The target is the toxin CcdB from Azospirillaceae, with the sequence: MRHLDVCINPDAAGSPDHPVPYLLVVQGDHVEVATSRVVIPLARLHPGSPVARELTPVVEVAGERLVVMSPLIAGIPVRDIGPAVASLTERHSEIRRAIDVLTGDF

The starting binder is a nanobody, numbered sequentially along its chain: EVQLVESGGGLVQPGRSLTLSCAASGSTDRYPFTGWYRQAPGKQRELVAAIYLDIIDYADSVKGRFTISRDNAKNSIYLQMNSLRPEDTALYYCARVGSRNITKVYWGQGTQVTVSS

Predicted complex (target, then binder):
Amino acid sequence: MRHLDVCINPDAAGSPDHPVPYLLVVQGDHVEVATSRVVIPLARLHPGSPVARELTPVVEVAGERLVVMSPLIAGIPVRDIGPAVASLTERHSEIRRAIDVLTGDF
Amino acid sequence: EVQLVESGGGLVQPGRSLTLSCAASGSTDRYPFTGWYRQAPGKQRELVAAIYLDIIDYADSVKGRFTISRDNAKNSIYLQMNSLRPEDTALYYCARVGSRNITKVYWGQGTQVTVSS
């Protein structure tokens, strides 16, 4: 799994209406940690408020609009991350901006 | 483990109101996501209303009619449903994302709302 891979959340397997279908890998490819990855959950939400657009951007995966839940960023065991099914490399600047907002770069 | 219990469902006539409640046992406030979902027969479960990161979000179909709220002292969330329509008929679930395991979502068993004359 690589930087900006969109991976299946195993908790969502067999449940197409699960609120958190995917995990976005935000760990850099040059970070050699074998047992864990830093991820952000992608959530099925209706983004009704513009206030957090930079912090929690909306992305599209397989025709579905999802919210990048940046404040839930976490290192999790690799065994808890499903296979990659898409990539958000074309949205790299928005994802980087969300992490910058989260970590204090305004 | 967190358990979620919904209540307040029932059979009501169109145009009437109901209040749903969801109580969580054994948990504290540190849920960055909590919300209400519904599933009509033969349809996928859909988001109705959510609270996340101090943002309140509603499905377009319920805006202006439904209001989500929370009571941190009772560890509960509520859904006030006004001007109910037959298309609001569904099994209503509350959900939370786990604070210690962000991949885990906890669901209640659901409470039925039926809107029929």

Every structure and every verdict on binding here comes from a computed prediction, not a measurement.

The first candidate carries V97T, in the binder's CDR3, and is predicted to come out level with the starting design. V97 only grazes the target's V20 and L72, and threonine, similar in shape but more polar, holds no steady contact. Elsewhere, binder Y52 gains a hydrogen bond to the backbone of target R44, while binder D57 stops resting against target H46. The edit is not kept.

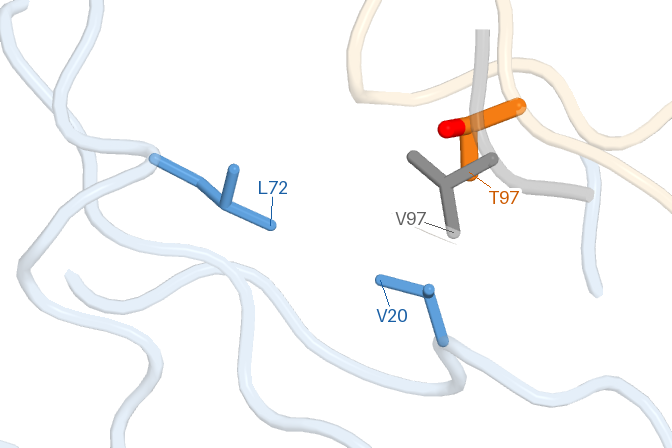
V97T near target V20 and L72, with the old side chain in gray, the new one in orange and the target's residues in blue. Dashes in these pictures mark polar contacts in a single prediction; a bond that most other predictions lack is treated as absent in the text.

For A59V, in CDR2, the predicted call is no real difference. Alanine and valine both just brush the target's H46, so the extra methyl groups find little to do. Binder L53 and I55 pick up contacts with target T56 and R53, and binder D57 shifts its hydrogen bond from the backbone of H46 to the side chain, with no net benefit. A59 stays.

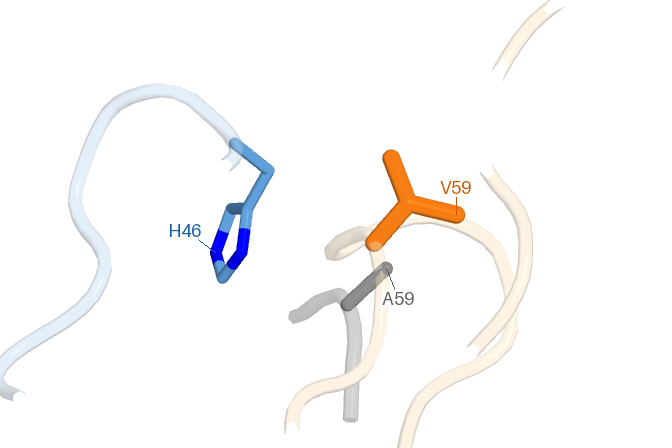
A59V beside the target's H46.

The computed effect of R100S, in CDR3, is to strengthen binding. Neither arginine nor serine has a lasting contact with the target, so the contacts do not explain the gain. A small, uncharged residue may suit the loop's bound shape better, but that is conjecture. This candidate becomes the best design so far, and S100 is carried forward.

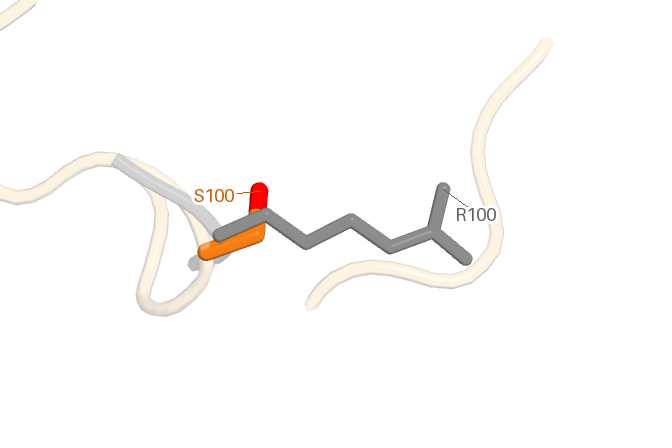
R100S, with no target residue near enough to be drawn.

With D57R, in CDR2, the binder is expected to fall behind the best design so far. Aspartate hydrogen-bonds to the backbone of the target's H46. Arginine keeps that bond and also lies along the target loop at H46, P47 and G48. The added contact evidently does not pay, perhaps because a long, flexible side chain is costly to hold still. D57 is retained.

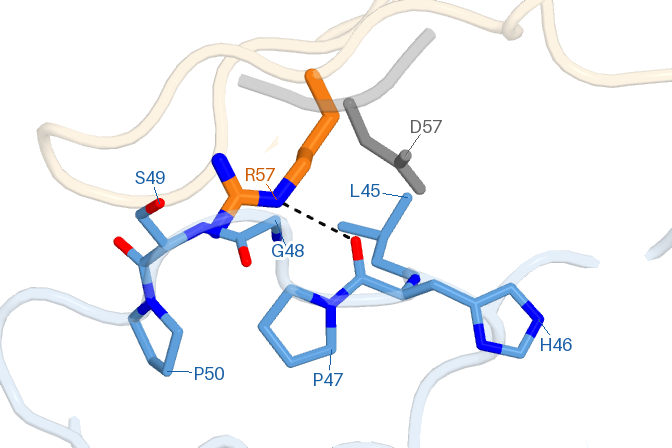
D57R along the target loop from L45 to P50.

For V97T, now made alongside S100, the prediction is worse. Valine sits at the edge of contact with the target's P19 and V20, and threonine loses even that, while binder I55 leaves target P50. A hydroxyl may be a poor match for these nonpolar neighbors, though the same edit is neutral in the starting design, so any penalty seems to depend on context. Valine stays.

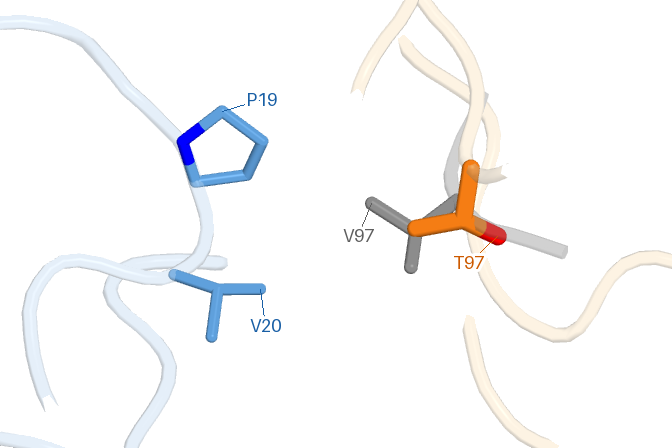
V97T near the target's P19 and V20.

T103Y, in CDR3, leaves modelled binding about as it is. Threonine makes a backbone hydrogen bond to the target's N9 and rests on L23. Tyrosine preserves both, reaches target I76 and D80, and hydrogen-bonds to D80, while binder I55 loses target P50. The new bond may do little more than replace those the two groups would make with water. The edit is set aside.

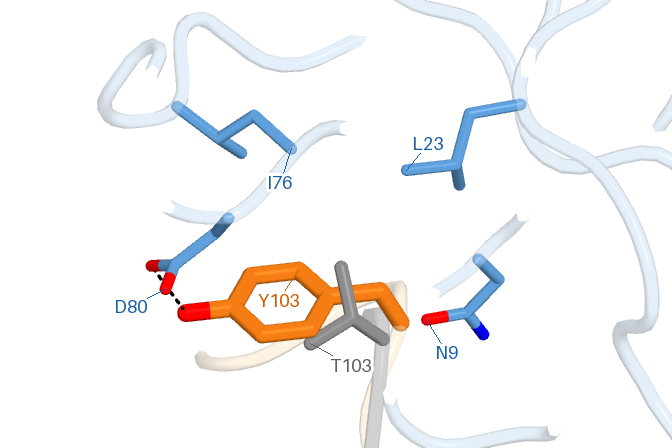
T103Y with the target's N9, L23, I76 and D80.

A candidate with K104N, at the next position in CDR3, is predicted to trail the best design so far. Lysine forms a salt bridge with D11, on a helix of the target. Asparagine, shorter and neutral, scarcely reaches that carboxylate. Loss of the charge pair is the likely cause, and K104 remains.

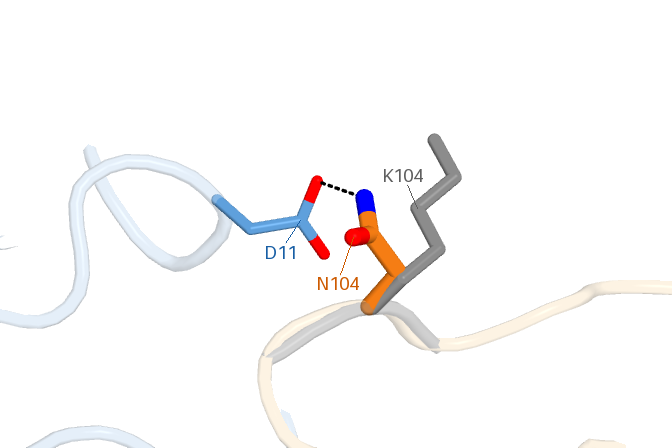
K104N opposite the target's D11.

For V105Y, also in CDR3, the computed call is far worse. Both residues hydrogen-bond through their backbone to the target's D11 and sit against H18 and P19. The only contact lost is between binder I55 and target P50, which also disappears harmlessly with T103Y, so the contacts do not account for the drop. One inference is that an aromatic ring fits badly in a space suited to compact valine. The edit is dropped.

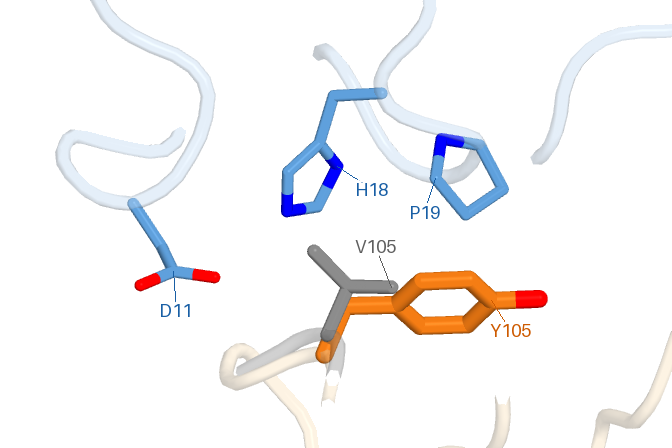
V105Y with the target's D11, H18 and P19.

L53P, in CDR2, has little effect on predicted binding. Leucine lies against the target's M69 and P71, and proline covers both and adds T56. Binder Y37 gains contact with target P19, binder Y52 meets target A43 and bonds to the backbone of R44, and binder I55 loses target P50. This nonpolar patch appears to accept a rigid ring as readily as a branched chain. L53 is kept.

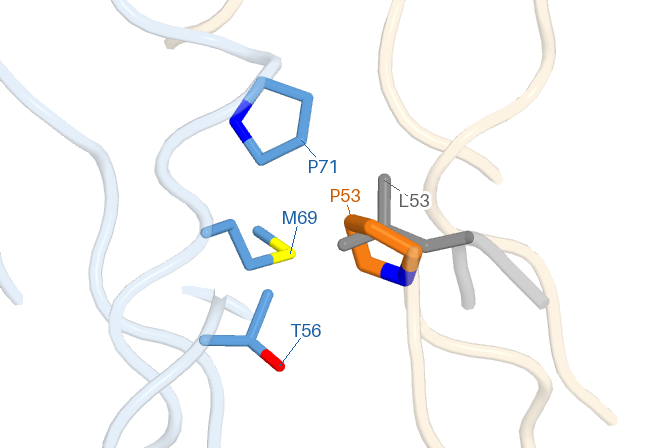
L53P with the target's T56, M69 and P71.

If I102F is made in CDR3, the candidate is expected to come out behind the best design so far. Isoleucine fits against a hydrophobic cluster of the target, formed by P41 and A74 on strands and L72 on a loop. Phenylalanine touches only L72. Its flat ring probably cannot follow the surface as the branched chain does, so a larger hydrophobic residue ends up covering less of the cluster. I102 stays.

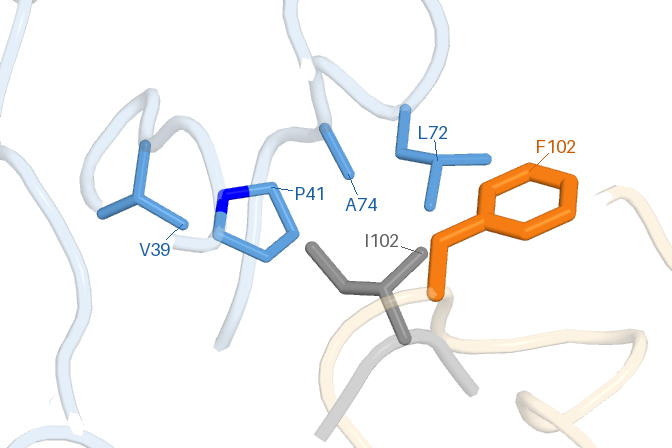
I102F with the target's V39, P41, L72 and A74.

For L53F, the prediction is no appreciable difference. Phenylalanine keeps leucine's contacts with the target's M69 and P71 and extends to L72. With leucine, proline and phenylalanine faring alike, this CDR2 position seems open enough to take nonpolar side chains of quite different shapes. Leucine remains in place.

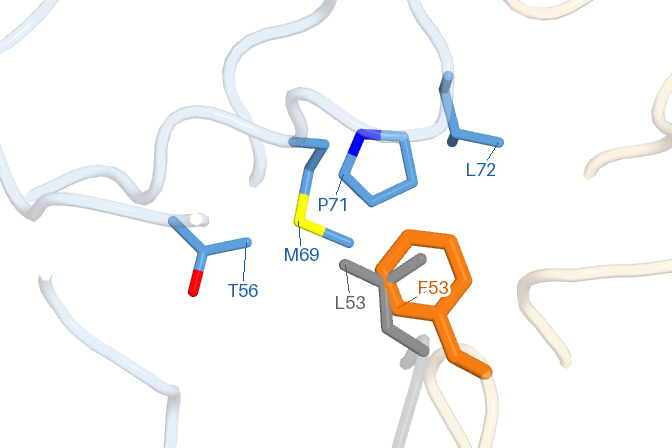
L53F with the target's T56, M69, P71 and L72.

D54Q, in CDR2, leaves computed binding essentially unchanged. Aspartate forms a salt bridge with the target's R53, which glutamine gives up in favor of contact with target V51. The exchange may be an even one, or the bridge may be worth little, as is common for charge pairs exposed to water. Set beside K104N, it suggests that salt bridges differ in how easily they can be spared. The edit is not adopted.

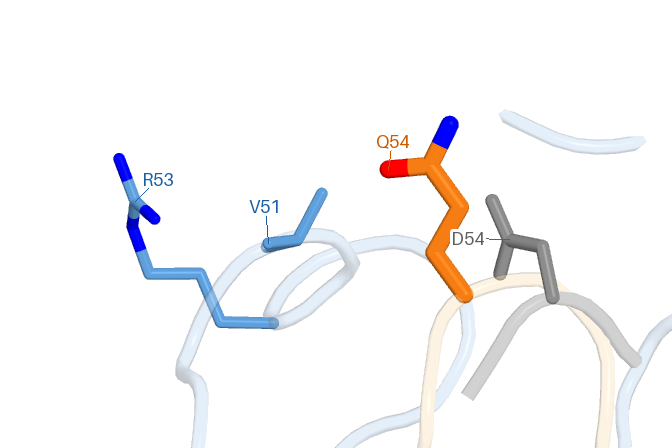
D54Q near the target's V51 and R53.

With V105Q, the binder is predicted to land far behind the best design so far. Glutamine retains the backbone bond to the target's D11 and the contacts with H18 and P19. Binder Y37 even gains contact with target D17 and a hydrogen bond to its backbone, so the contacts give no reason for the loss. Glutamine and tyrosine are both longer and more polar than valine, and either property could be responsible. V105 is retained.

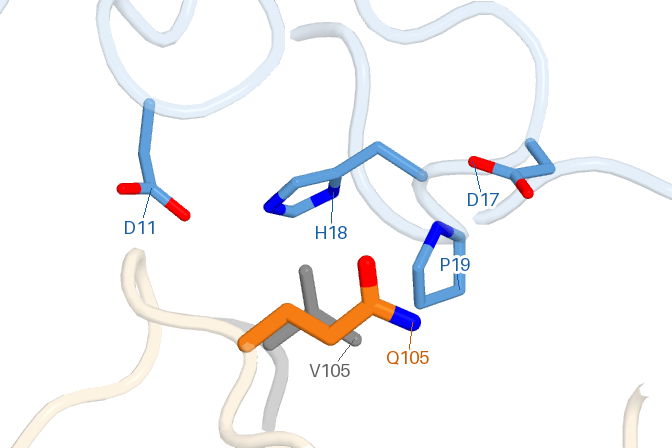
V105Q with the target's D11, D17, H18 and P19.

For V105F, the modelled verdict is again far worse. The bond to the target's D11 and the contacts with H18 and P19 persist, while binder I55 parts from target P50. Phenylalanine has no polar group on its side chain, so polarity alone cannot explain the pattern at this position. Excess size is the likelier common cause, perhaps together with the loss of valine's beta branching, which favors an extended backbone. Valine stays.

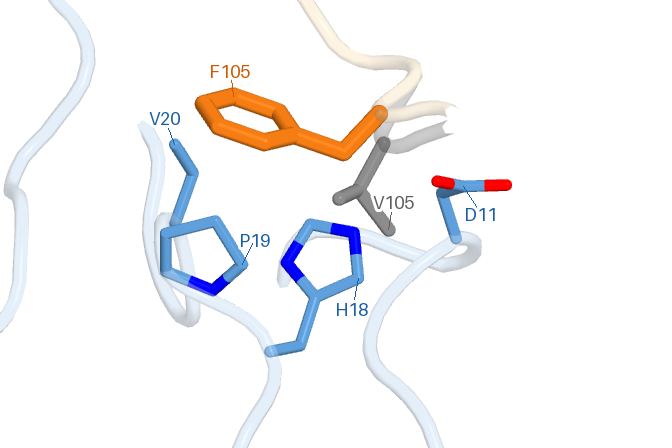
V105F with the target's D11, H18, P19 and V20.

What D57T does to predicted binding is weaken it. Aspartate's hydrogen bond to the backbone of the target's H46 disappears, and threonine makes only glancing contact with S49 and P50 in the same loop. CDR2 thus loses a polar attachment and gets little in return, which plausibly accounts for the decline. D57 is kept.

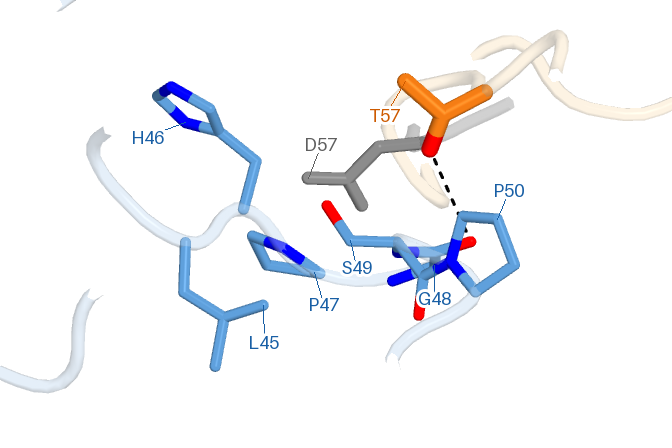
D57T along target residues L45 to P50.

A candidate with Y52I, in CDR2, is expected to come out ahead of the best design so far. Tyrosine lies against the target's L45, V67 and M69, whereas isoleucine touches only M69. Around it, binder D57 gains contact with L45, and framework Y37 meets target D17 and hydrogen-bonds to its backbone, while binder I55 loses target P50. The smaller side chain may let the surfaces settle together more comfortably, although similar Y37 contacts do not rescue V105Q. This becomes the best design so far, carrying both I52 and S100.

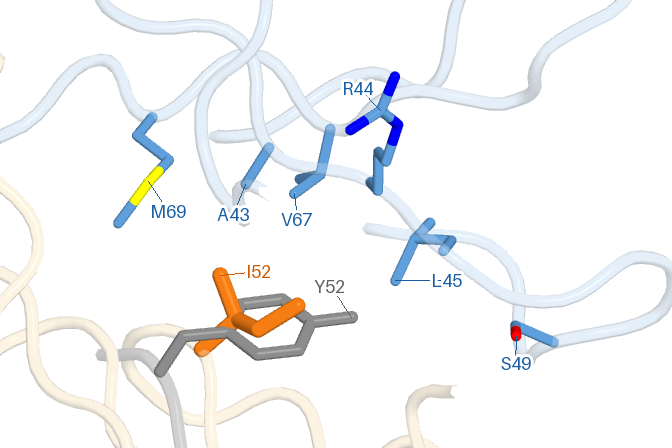
Y52I among the target's A43, R44, L45, S49, V67 and M69.

For V105I, the computed call is worse. Isoleucine keeps the backbone bond to the target's D11 and the contacts with H18 and P19. Binder I102 gains target I76, but binder V97 loses its hold on target P19 and V20. Isoleucine is nonpolar and beta-branched like valine, so even one extra carbon seems enough to ease this target loop away from V97. The edit is not kept.

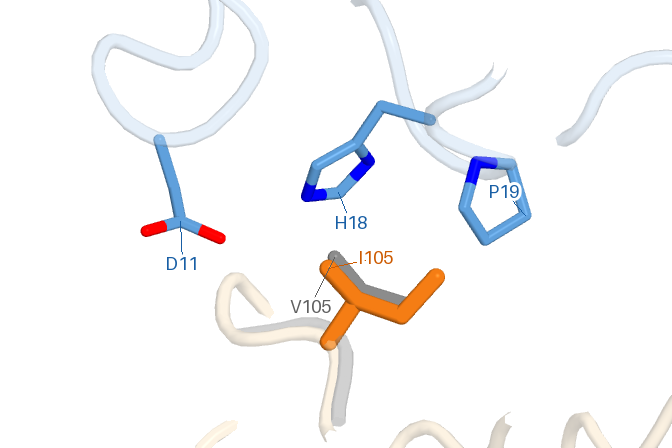
V105I with the target's D11, H18 and P19.

Y58R, in CDR2, leaves predicted binding much as it is. Tyrosine hydrogen-bonds through its backbone to the target's H46, whereas arginine only skims that residue, and binder I102 gains contact with target I76. The lost bond may be dispensable because other binder residues also hold H46. Y58 stays.

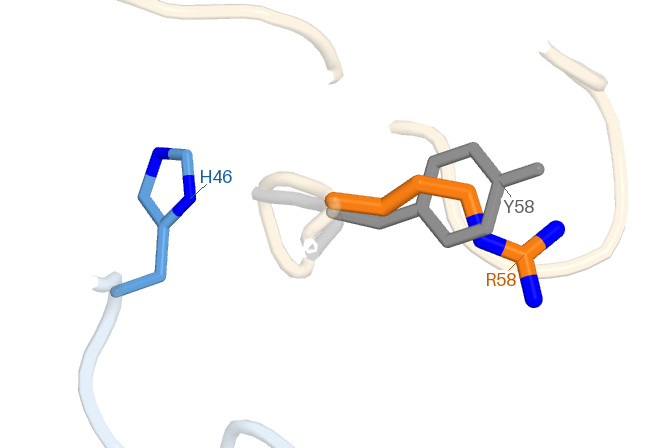
Y58R beside the target's H46.

If D57T is made with I52 in place, it is predicted to finish level with the best design so far. Here aspartate rests on the target's L45 and H46 and hydrogen-bonds to S49 and to both the backbone and side chain of H46. Threonine keeps the L45 contact and the bonds to S49 and the H46 backbone, and binder K63 gains a bond to the backbone of target G48. Survival of the H46 backbone bond may be why the edit is now tolerated, though D57R shows that this bond alone is not sufficient. Aspartate is retained.

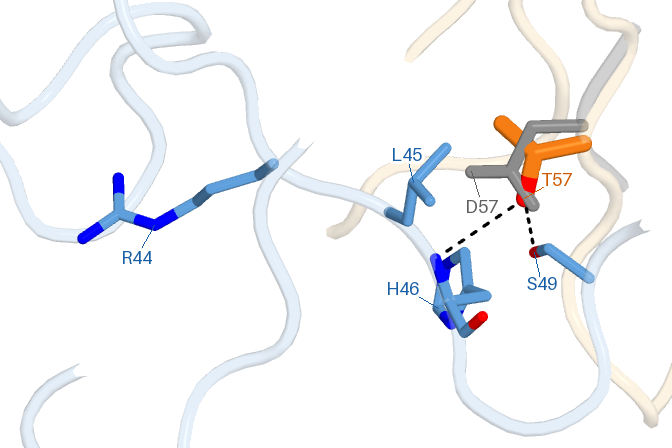
D57T with the target's R44, L45, H46 and S49.

The best design overall combines Y52I and R100S. It is predicted to bind far better than the starting design, and its interface is modelled with confidence. Its sequence is: EVQLVESGGGLVQPGRSLTLSCAASGSTDRYPFTGWYRQAPGKQRELVAAIILDIIDYADSVKGRFTISRDNAKNSIYLQMNSLRPEDTALYYCARVGSSNITKVYWGQGTQVTVSS

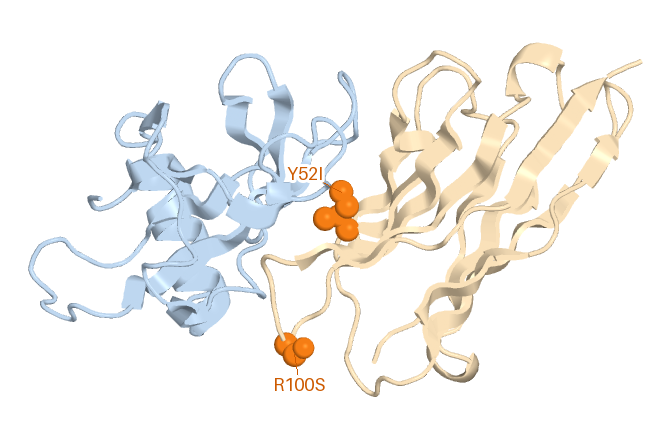
The whole final complex, with the target in pale blue, the binder in pale orange and the side chains from Y52I and R100S as orange spheres.

The predictions favor a binder whose CDR3 fits this target closely. Binder positions 103 and 105 supply backbone hydrogen bonds to target N9 and D11, and a positive lysine at 104 pairs with D11. Position 102 does better with branched isoleucine than with an aromatic ring against target P41 and L72. Position 105 is the most demanding, preferring compact valine against target H18 and P19, and nonpolar valine is also the safer choice at 97, beside target P19 and V20. Serine is favored over arginine at 100, for reasons the contacts do not reveal.

In CDR2, the predictions favor isoleucine over tyrosine at 52, against target M69, and accept varied nonpolar residues at 53. Position 57 suits a short polar side chain able to hydrogen-bond to the target loop around H46, with aspartate the most dependable of those tried. Binder P32 and F33 in CDR1 cover target L72 and P19, and framework Y37, R45 and W107 gather around target D17, though no edit tests their worth. The changes to avoid are anything larger than valine at 105, phenylalanine at 102, loss of the charge at 104 and arginine at 57. Added contacts alone are a poor guide, since none of the edits that enlarge a side chain improves predicted binding.